Side-chain substitutions in a minibinder against archaeal ribosomal protein eL19

The target was the archaeal large ribosomal subunit protein eL19, with the sequence: MNLAYQRRVAARLLKCGLDRVWIDDRAEIQERIGEAVTRDDVRHLIVQKFIRKHQKKGISRGRARHRDAQRAKGRQRGHGSRRGHGKARTPKKEAWMTRIRALRDELRGLRETGTLTASQYRHYYRRAKGGMYNSRAHLRSHMQTDGIEVGK

The starting design was a 72-residue minibinder with three helices: GGGEEEKLEKRIKQIANQIVYSVLWDLFEEGKDFTEDSLLELVYKKIEEEVDEEFSPRAKEFAEEIVEDFMQ

Backbone model:
């Protein structure tokens, strides 16, 4: 399993050299690690102890040199589409707006009725904003699984 | 192998999509207007904040495609 990218990300988060990054060697865990892209993804793997910083053995001081090939300001996209006007009602745009509005309204309602504490509201709001829920019903299902009594 | 790189590419694209969605969530909640360029600026900033420099360039490429499609 090639986890070179994830190992480098973990080294940056753990503030250690690459040679001190320990990664769980179970195949299904390595597959999960290989899917990590955000700093939060890797941070969670560290909290779950699937990635760790092991102590130096006093052997060598391998100094990993890595190159940041980061030069990517994406090319400026010109004003490309003159169809934006006729596409103001594209199915994608309307679907995203409807979904955002529905989830936001549900969460606000649950906070105002006292069904969610401030901490719970913040938890679900963050996940909804991150695209974790597809609909009001999907959000409610997750809350019920978490043991929250959703009134309606 | 190649399958692992394909899975990673899919994940990067998923993260780019989630970041675009999150930025739109904030803009819609705040009632703010935007252009394709102003949306991309906000998205790039959030990618730099959330995605490691290892994956950030590829995530930005996907985000450009997603925003272009969204604005069509």
């Amino acid at each position: 399993m090639n986890l070179a990218y994830q190992r480098r990300v973990a080294a940056r988060l753990l503030k250690c050299g690459l040679d001190r990054v320990w990664i769980d060697d179970r195949a299904e865990i390595q597959e999960r690690i290989g899917e990590a892209v955000t700093r939060d993804d890797v941070r969670h793997l560290i909290v779950q102890k699937f990635i760790r910083k092991h102590q130096k053995k006093g052997i060598s001081r391998g100094r990993a040199r890595h190159r940041d090939a980061q030069r990517a300001k994406g090319r400026q996209r010109g004003h490309g589409s003159r169809r934006g006007h006729g596409k103001a009602r594209t199915p994608k745009k309307e679907a995203w707006m409807t979904r955002i509005r529905a989830l936001r309204d549900e969460l606000r309602g649950l906070r105002e009725t006292g069904t969610l504490t401030a901490s719970q509201y913040r938890h679900y709001y963050r996940r909804a904003k991150g695209g974790m829920y597809n609909s009001r019903a999907h959000l409610r299902s997750h809350m019920q699984t978490d043991g929250i009594e959703v009134g309606k | 192998g190649g399958g692992e790189e394909e899975k990673l590419e899919k994940r990067i694209k998923q993260i780019a999509n989630q970041i675009v969605y999150s930025v739109l969530w904030d803009l819609f909640e705040e009632g703010k207007d935007f252009t394709e360029d102003s949306l991309l600026e906000l998205v790039y900033k959030k990618i730099e904040e959330e995605v490691d420099e290892e994956f950030s360039p590829r995530a930005k490429e996907f985000a450009e495609e997603i925003v272009e499609d969204f604005m069509q």

The site comprised two regions of the target. One, around Tyr5, Val9 and Val37 to Arg39, met the early part of the binder's first helix and the junction of its second and third helices. The other, around Trp96, Ile100, Tyr125 and Lys129, mainly met the later part of the first helix. All structures and binding effects described here were computed rather than measured. Each step compared one mutation with the parent sequence, meaning the best design up to that point.

1. Asp52Ile was assessed, and the binder was predicted to outperform the starting design. In the loop between the second and third helices, the aspartate had touched target Val9 and formed a salt bridge with Arg12. Isoleucine gave up that bridge, packed against target Val9, Val37 and Thr38, and made a main-chain hydrogen bond with Val37. A hydrophobic side chain probably suited this largely nonpolar patch better, although the binder also shifted on the target. The variant became the parent sequence.

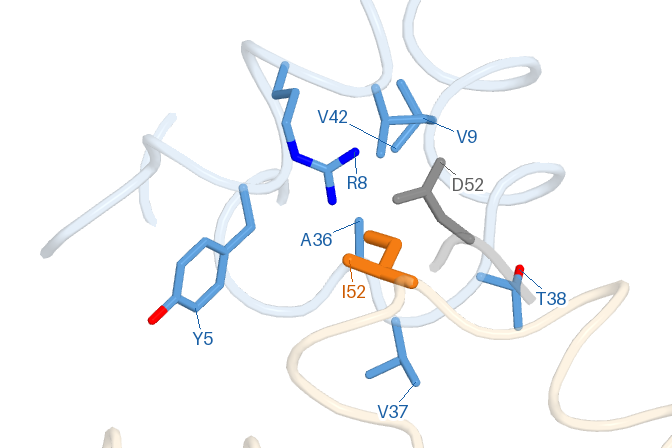
Asp52Ile near target Val9, Val37 and Thr38, with the old side chain in gray, the new one in orange and target residues in blue. Only one of the repeated predictions is pictured each time, with dashes for its possible hydrogen bonds; the description keeps to bonds found in a majority of the models.

2. Glu50His, set against the parent sequence, was equivalent in predicted binding and was not kept. Either residue, at the end of the second helix, bonded to target Arg39 backbone to backbone, an interaction that needs no particular side chain.

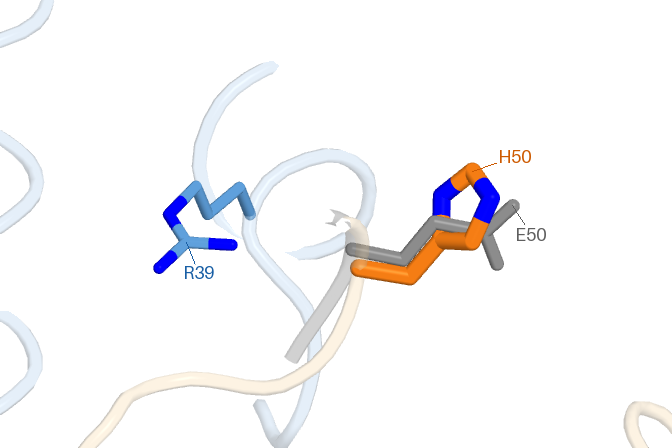
Glu50His beside target Arg39.

3. Benchmarked against the parent sequence, Arg11Leu ranked equally for predicted binding and was set aside. The first-helix arginine had rested on target Val37 and paired with Asp41, whereas leucine lay against target Glu35. The salt bridge seemed dispensable, or else the new packing offset its loss.

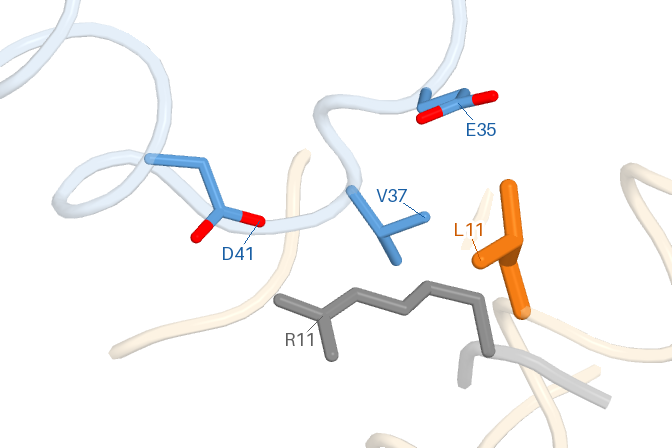
Arg11Leu with target Glu35, Val37 and Asp41.

4. The Ile52Val variant was predicted to bind the target worse and was rejected. Valine retained the loop's contacts and also touched target Arg39, while binder Glu53 lost its salt bridge to target Arg8. Being one carbon smaller, valine may have filled the nonpolar patch less completely.

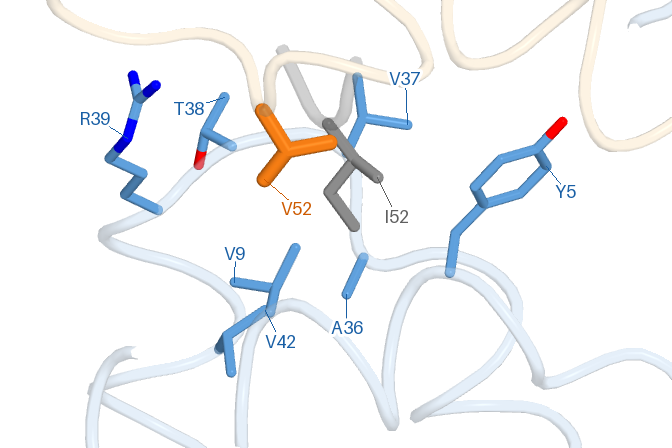
Ile52Val with target Val9, Val37, Thr38 and Arg39.

5. Once Glu61Asn was made, the modelled interaction was preserved as in the parent sequence. Neither residue at this third-helix position made lasting contact with the target, which probably explained why removing the charge mattered little. Glutamate was retained.

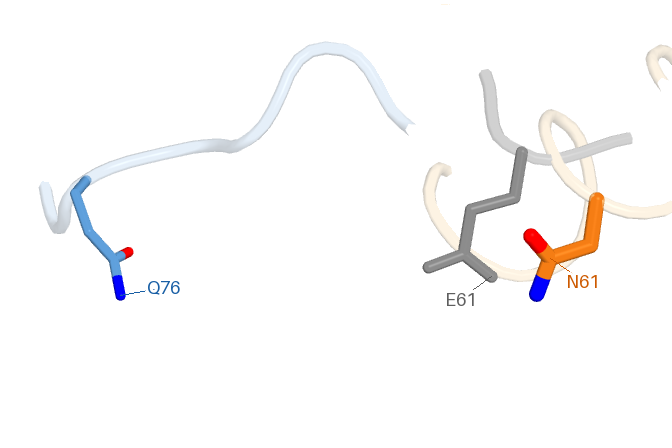
Glu61Asn with target Gln76.

6. With Leu24Trp, the binder was predicted to bind less tightly. Leucine, in the first helix, had leaned on target Trp96, but tryptophan met target Lys93 and Met97 instead. The binder shifted, and its neighbouring Trp25 lost contact with target Leu103 and Tyr125, including the hydrogen bond to the latter. The bulky indole apparently could not fit without disturbing that arrangement, and it was discarded.

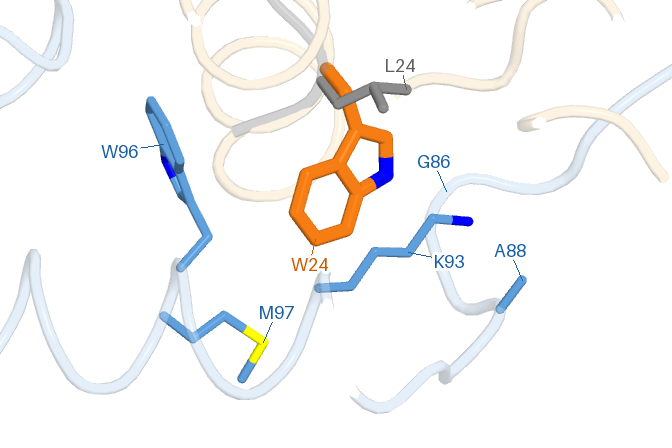
Leu24Trp, with the old binder overlaid on the new pose, near target Lys93, Trp96 and Met97.

7. Arg11Trp was assessed, and the binder was predicted to underperform the parent sequence, which stayed in place. Tryptophan exchanged contacts with target Val37 and Asp41 for packing against Glu35, and binder Glu53 lost its salt bridges to target Arg8 and Arg12. Because leucine had made the same local exchange without penalty, the large ring was a likelier cause than the missing charge.

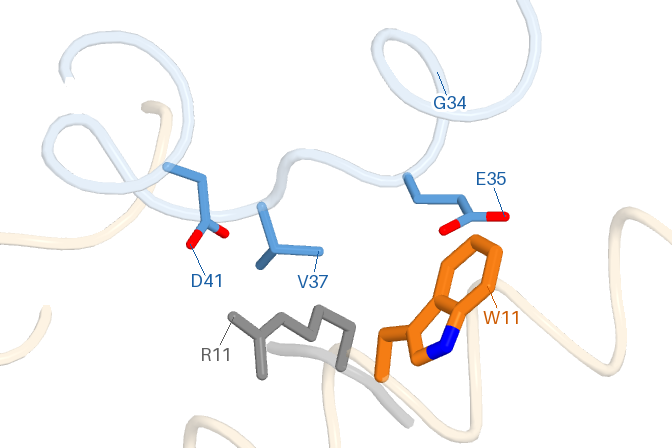
Arg11Trp with target Glu35, Val37 and Asp41.

8. Gln18Met, compared with the parent sequence, gave equivalent computed binding and was not adopted. This first-helix glutamine only grazed target Gly130 and Met132, and methionine merely brushed Gly130, so the more hydrophobic side chain presumably found little surface to bury.

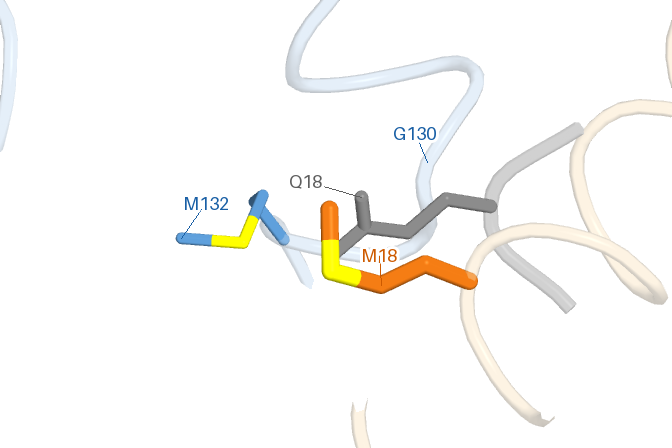
Gln18Met near target Gly130 and Met132.

9. Benchmarked against the parent sequence, Glu50Asp ranked equally for predicted binding and was not kept. The shorter acid maintained the main-chain hydrogen bond with target Arg39, again suggesting that this position contributed through its backbone.

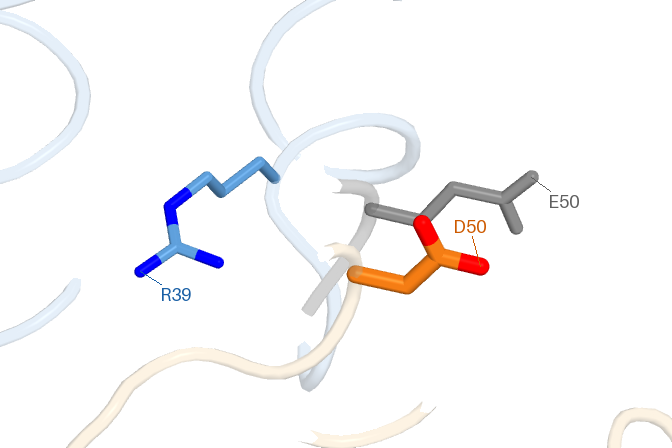
Glu50Asp beside target Arg39.

10. The Trp25Tyr variant was predicted to bind the target worse and was rejected. From the first helix, tryptophan had spanned target Ile100, Leu103, Arg104, Tyr125, Ala128 and Lys129. Tyrosine still hydrogen-bonded to target Tyr125 and newly touched Trp96, but no longer reached Leu103, Arg104 or Ala128. The hydrogen bond alone thus seemed insufficient without the broad packing surface of the indole.

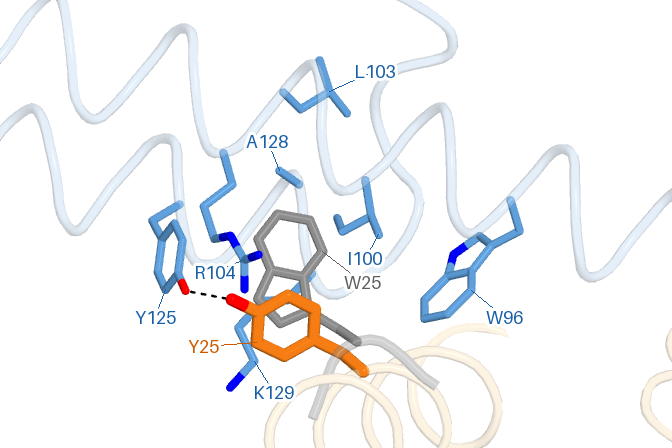
Trp25Tyr among target Trp96, Ile100, Leu103, Tyr125 and Ala128.

11. Once Ile15Val was made, the predicted interaction was preserved. The smaller first-helix residue still lay against target Val37 and Thr38. Binder Glu53 lost its salt bridges to target Arg8 and Arg12 at no evident cost, suggesting that they were not decisive. Isoleucine was retained.

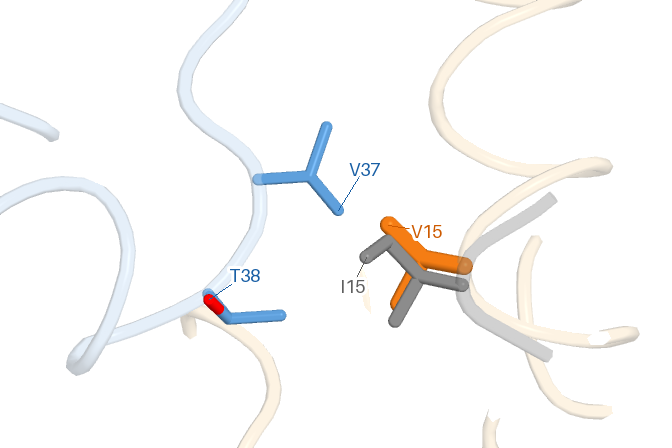
Ile15Val beside target Val37 and Thr38.

12. With Ile52Met, the binder was expected to bind less tightly, and the mutation was dropped. Methionine kept isoleucine's partners and extended to target Ala36, Arg39 and Val42, so its contacts alone did not explain the decline. A flexible, unbranched chain may have fitted less snugly or cost more to immobilise.

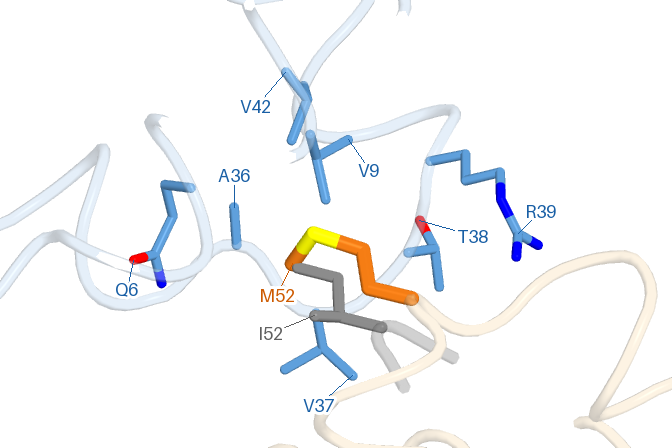
Ile52Met among target Val9, Ala36, Val37, Arg39 and Val42.

13. Trp25Met was assessed, and the binder was predicted to underperform the parent sequence by a large margin. Methionine touched target Trp96, Ile100 and Lys129, but lost the packing against Leu103, Arg104, Tyr125 and Ala128, along with the Tyr125 hydrogen bond. Together with the milder decline for tyrosine, this implied a preference for a large aromatic group able to form a hydrogen bond. Tryptophan stayed.

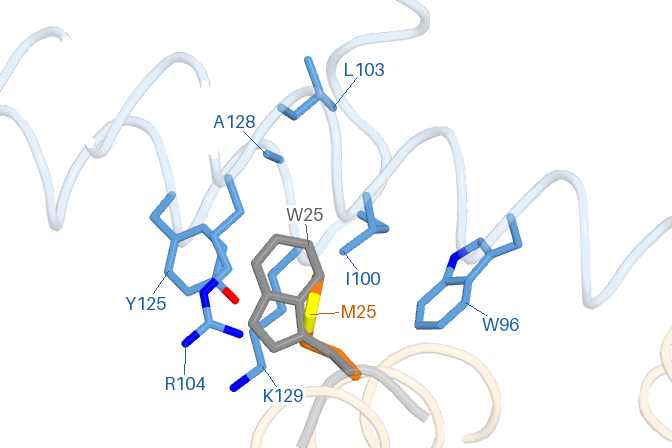
Trp25Met among target Trp96, Ile100, Tyr125 and Lys129.

14. Leu24Met, set against the parent sequence, gave stronger predicted binding. Methionine rested on target Trp96 as leucine had, and the backbone of binder Phe34 gained a hydrogen bond to target Lys93. The unchanged local contact left the cause uncertain, though a flexible, sulfur-containing chain may have settled better against the aromatic ring. This variant, which also carried Ile52, became the parent sequence.

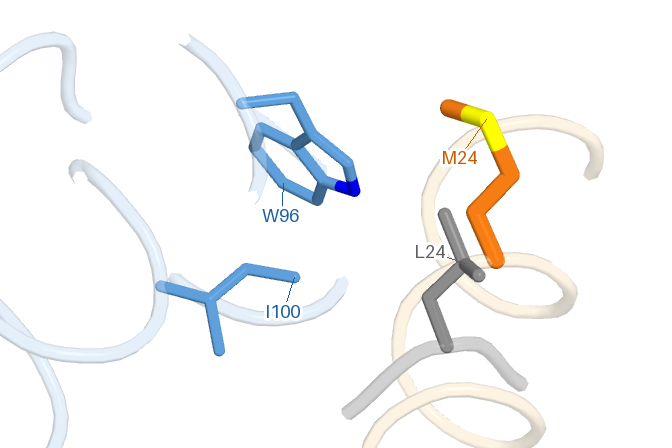
Leu24Met beside target Trp96 and Ile100.

15. Benchmarked against the new parent sequence, Glu50His ranked equally for predicted binding and was not adopted. As in step 2, the backbone hydrogen bond with target Arg39 survived removal of the negative charge.

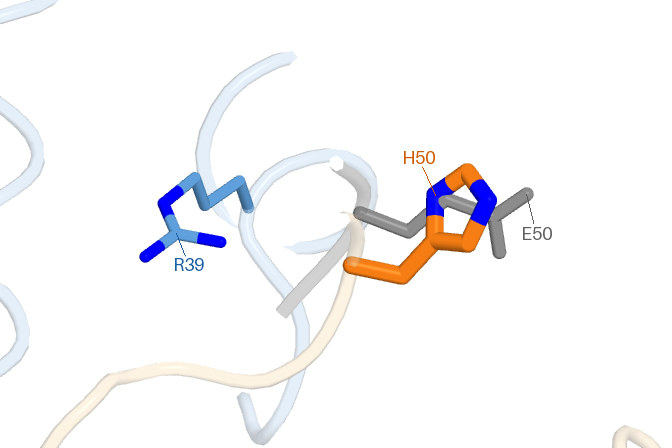
Glu50His with target Arg39.

16. The Ile52Leu variant was predicted to bind the target worse and was rejected. Leucine kept the packing against target Val9, Val37 and Thr38 and the Val37 hydrogen bond, and also touched Arg39, so no lost contact accounted for the result. Since these side chains are isomers, shape probably mattered: of the residues tried here, only isoleucine combined this size with branching next to the backbone.

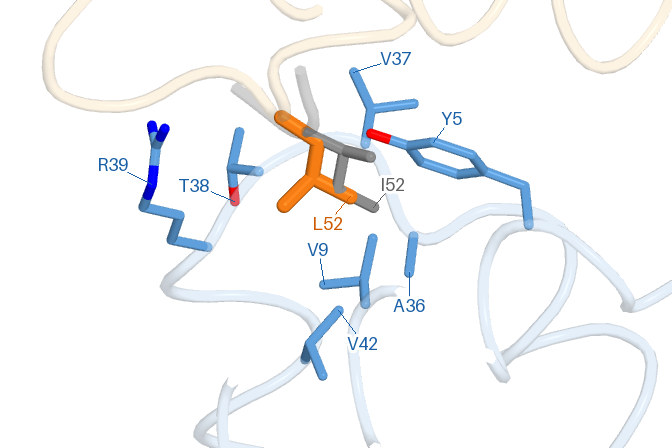
Ile52Leu with target Val9, Val37, Thr38 and Arg39.

17. Once Met24Tyr was made, the modelled interaction was preserved as in the parent sequence. Unlike tryptophan, tyrosine stayed on target Trp96, while also reaching Lys93, Met97 and Ile100. Binder Asp33 and Phe34 lost their polar links to target Lys93, as did binder Ser22 to target Lys129, which may have cancelled the benefit of wider packing. Methionine was retained.

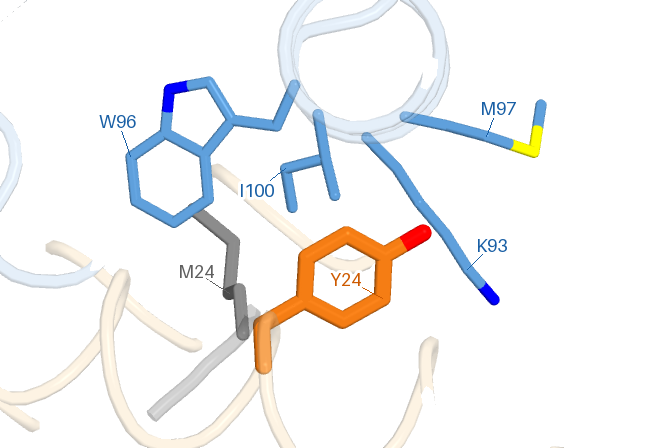
Met24Tyr among target Lys93, Trp96, Met97 and Ile100.

18. With Glu49Gln, the binder was predicted to bind about as tightly, and the parent sequence stood. This second-helix position hydrogen-bonded to target Arg39 through its own backbone in both designs, so its charge appeared unnecessary despite the nearby arginine.

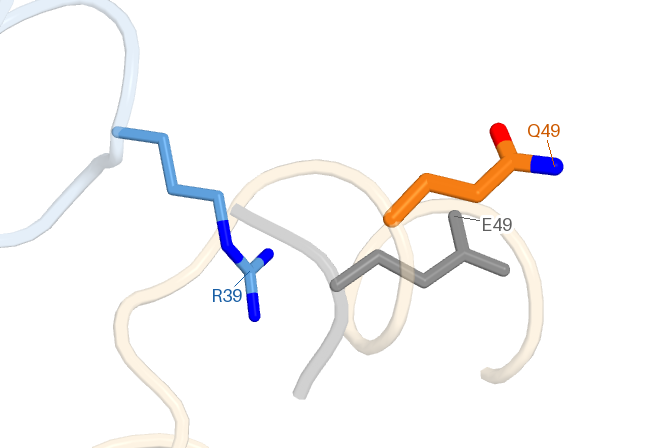
Glu49Gln beside target Arg39.

19. Val51Met was assessed, and the binder was predicted to perform like the parent sequence. The loop backbone kept its hydrogen bond to target Arg39, and methionine added contact with target Val37. That packing apparently contributed little, and the mutation was not carried forward.

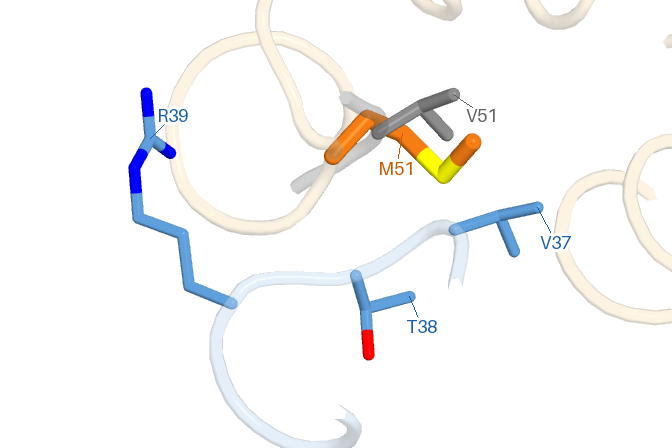
Val51Met near target Val37, Thr38 and Arg39.

The best design overall was Asp52Ile + Leu24Met, which was predicted to bind far better than the starting design and had a confidently modelled interface: GGGEEEKLEKRIKQIANQIVYSVMWDLFEEGKDFTEDSLLELVYKKIEEEVIEEFSPRAKEFAEEIVEDFMQ

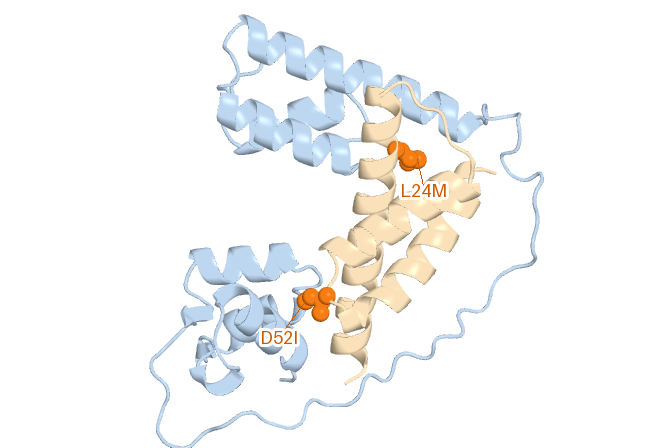
The final complex, with the target in pale blue, the binder in pale orange and the side chains from Asp52Ile + Leu24Met as orange spheres.

The predictions favored a binder with well-fitted hydrophobic side chains in both regions of the site. Against target Val9, Val37 and Thr38, binder position 52 preferred isoleucine to aspartate, valine, methionine or leucine. Among target Ile100, Leu103, Tyr125 and Ala128, position 25 called for tryptophan's broad, hydrogen-bonding ring. Against target Trp96, position 24 did best with methionine or tyrosine. Binder positions 49 to 51 held target Arg39 through their backbone and tolerated the mutations tried, as did positions 15, 18 and 61. The predictions argued against shrinking binder Trp25, especially to methionine, against tryptophan at positions 11 and 24, and against choosing a side chain merely because it touched more of the target.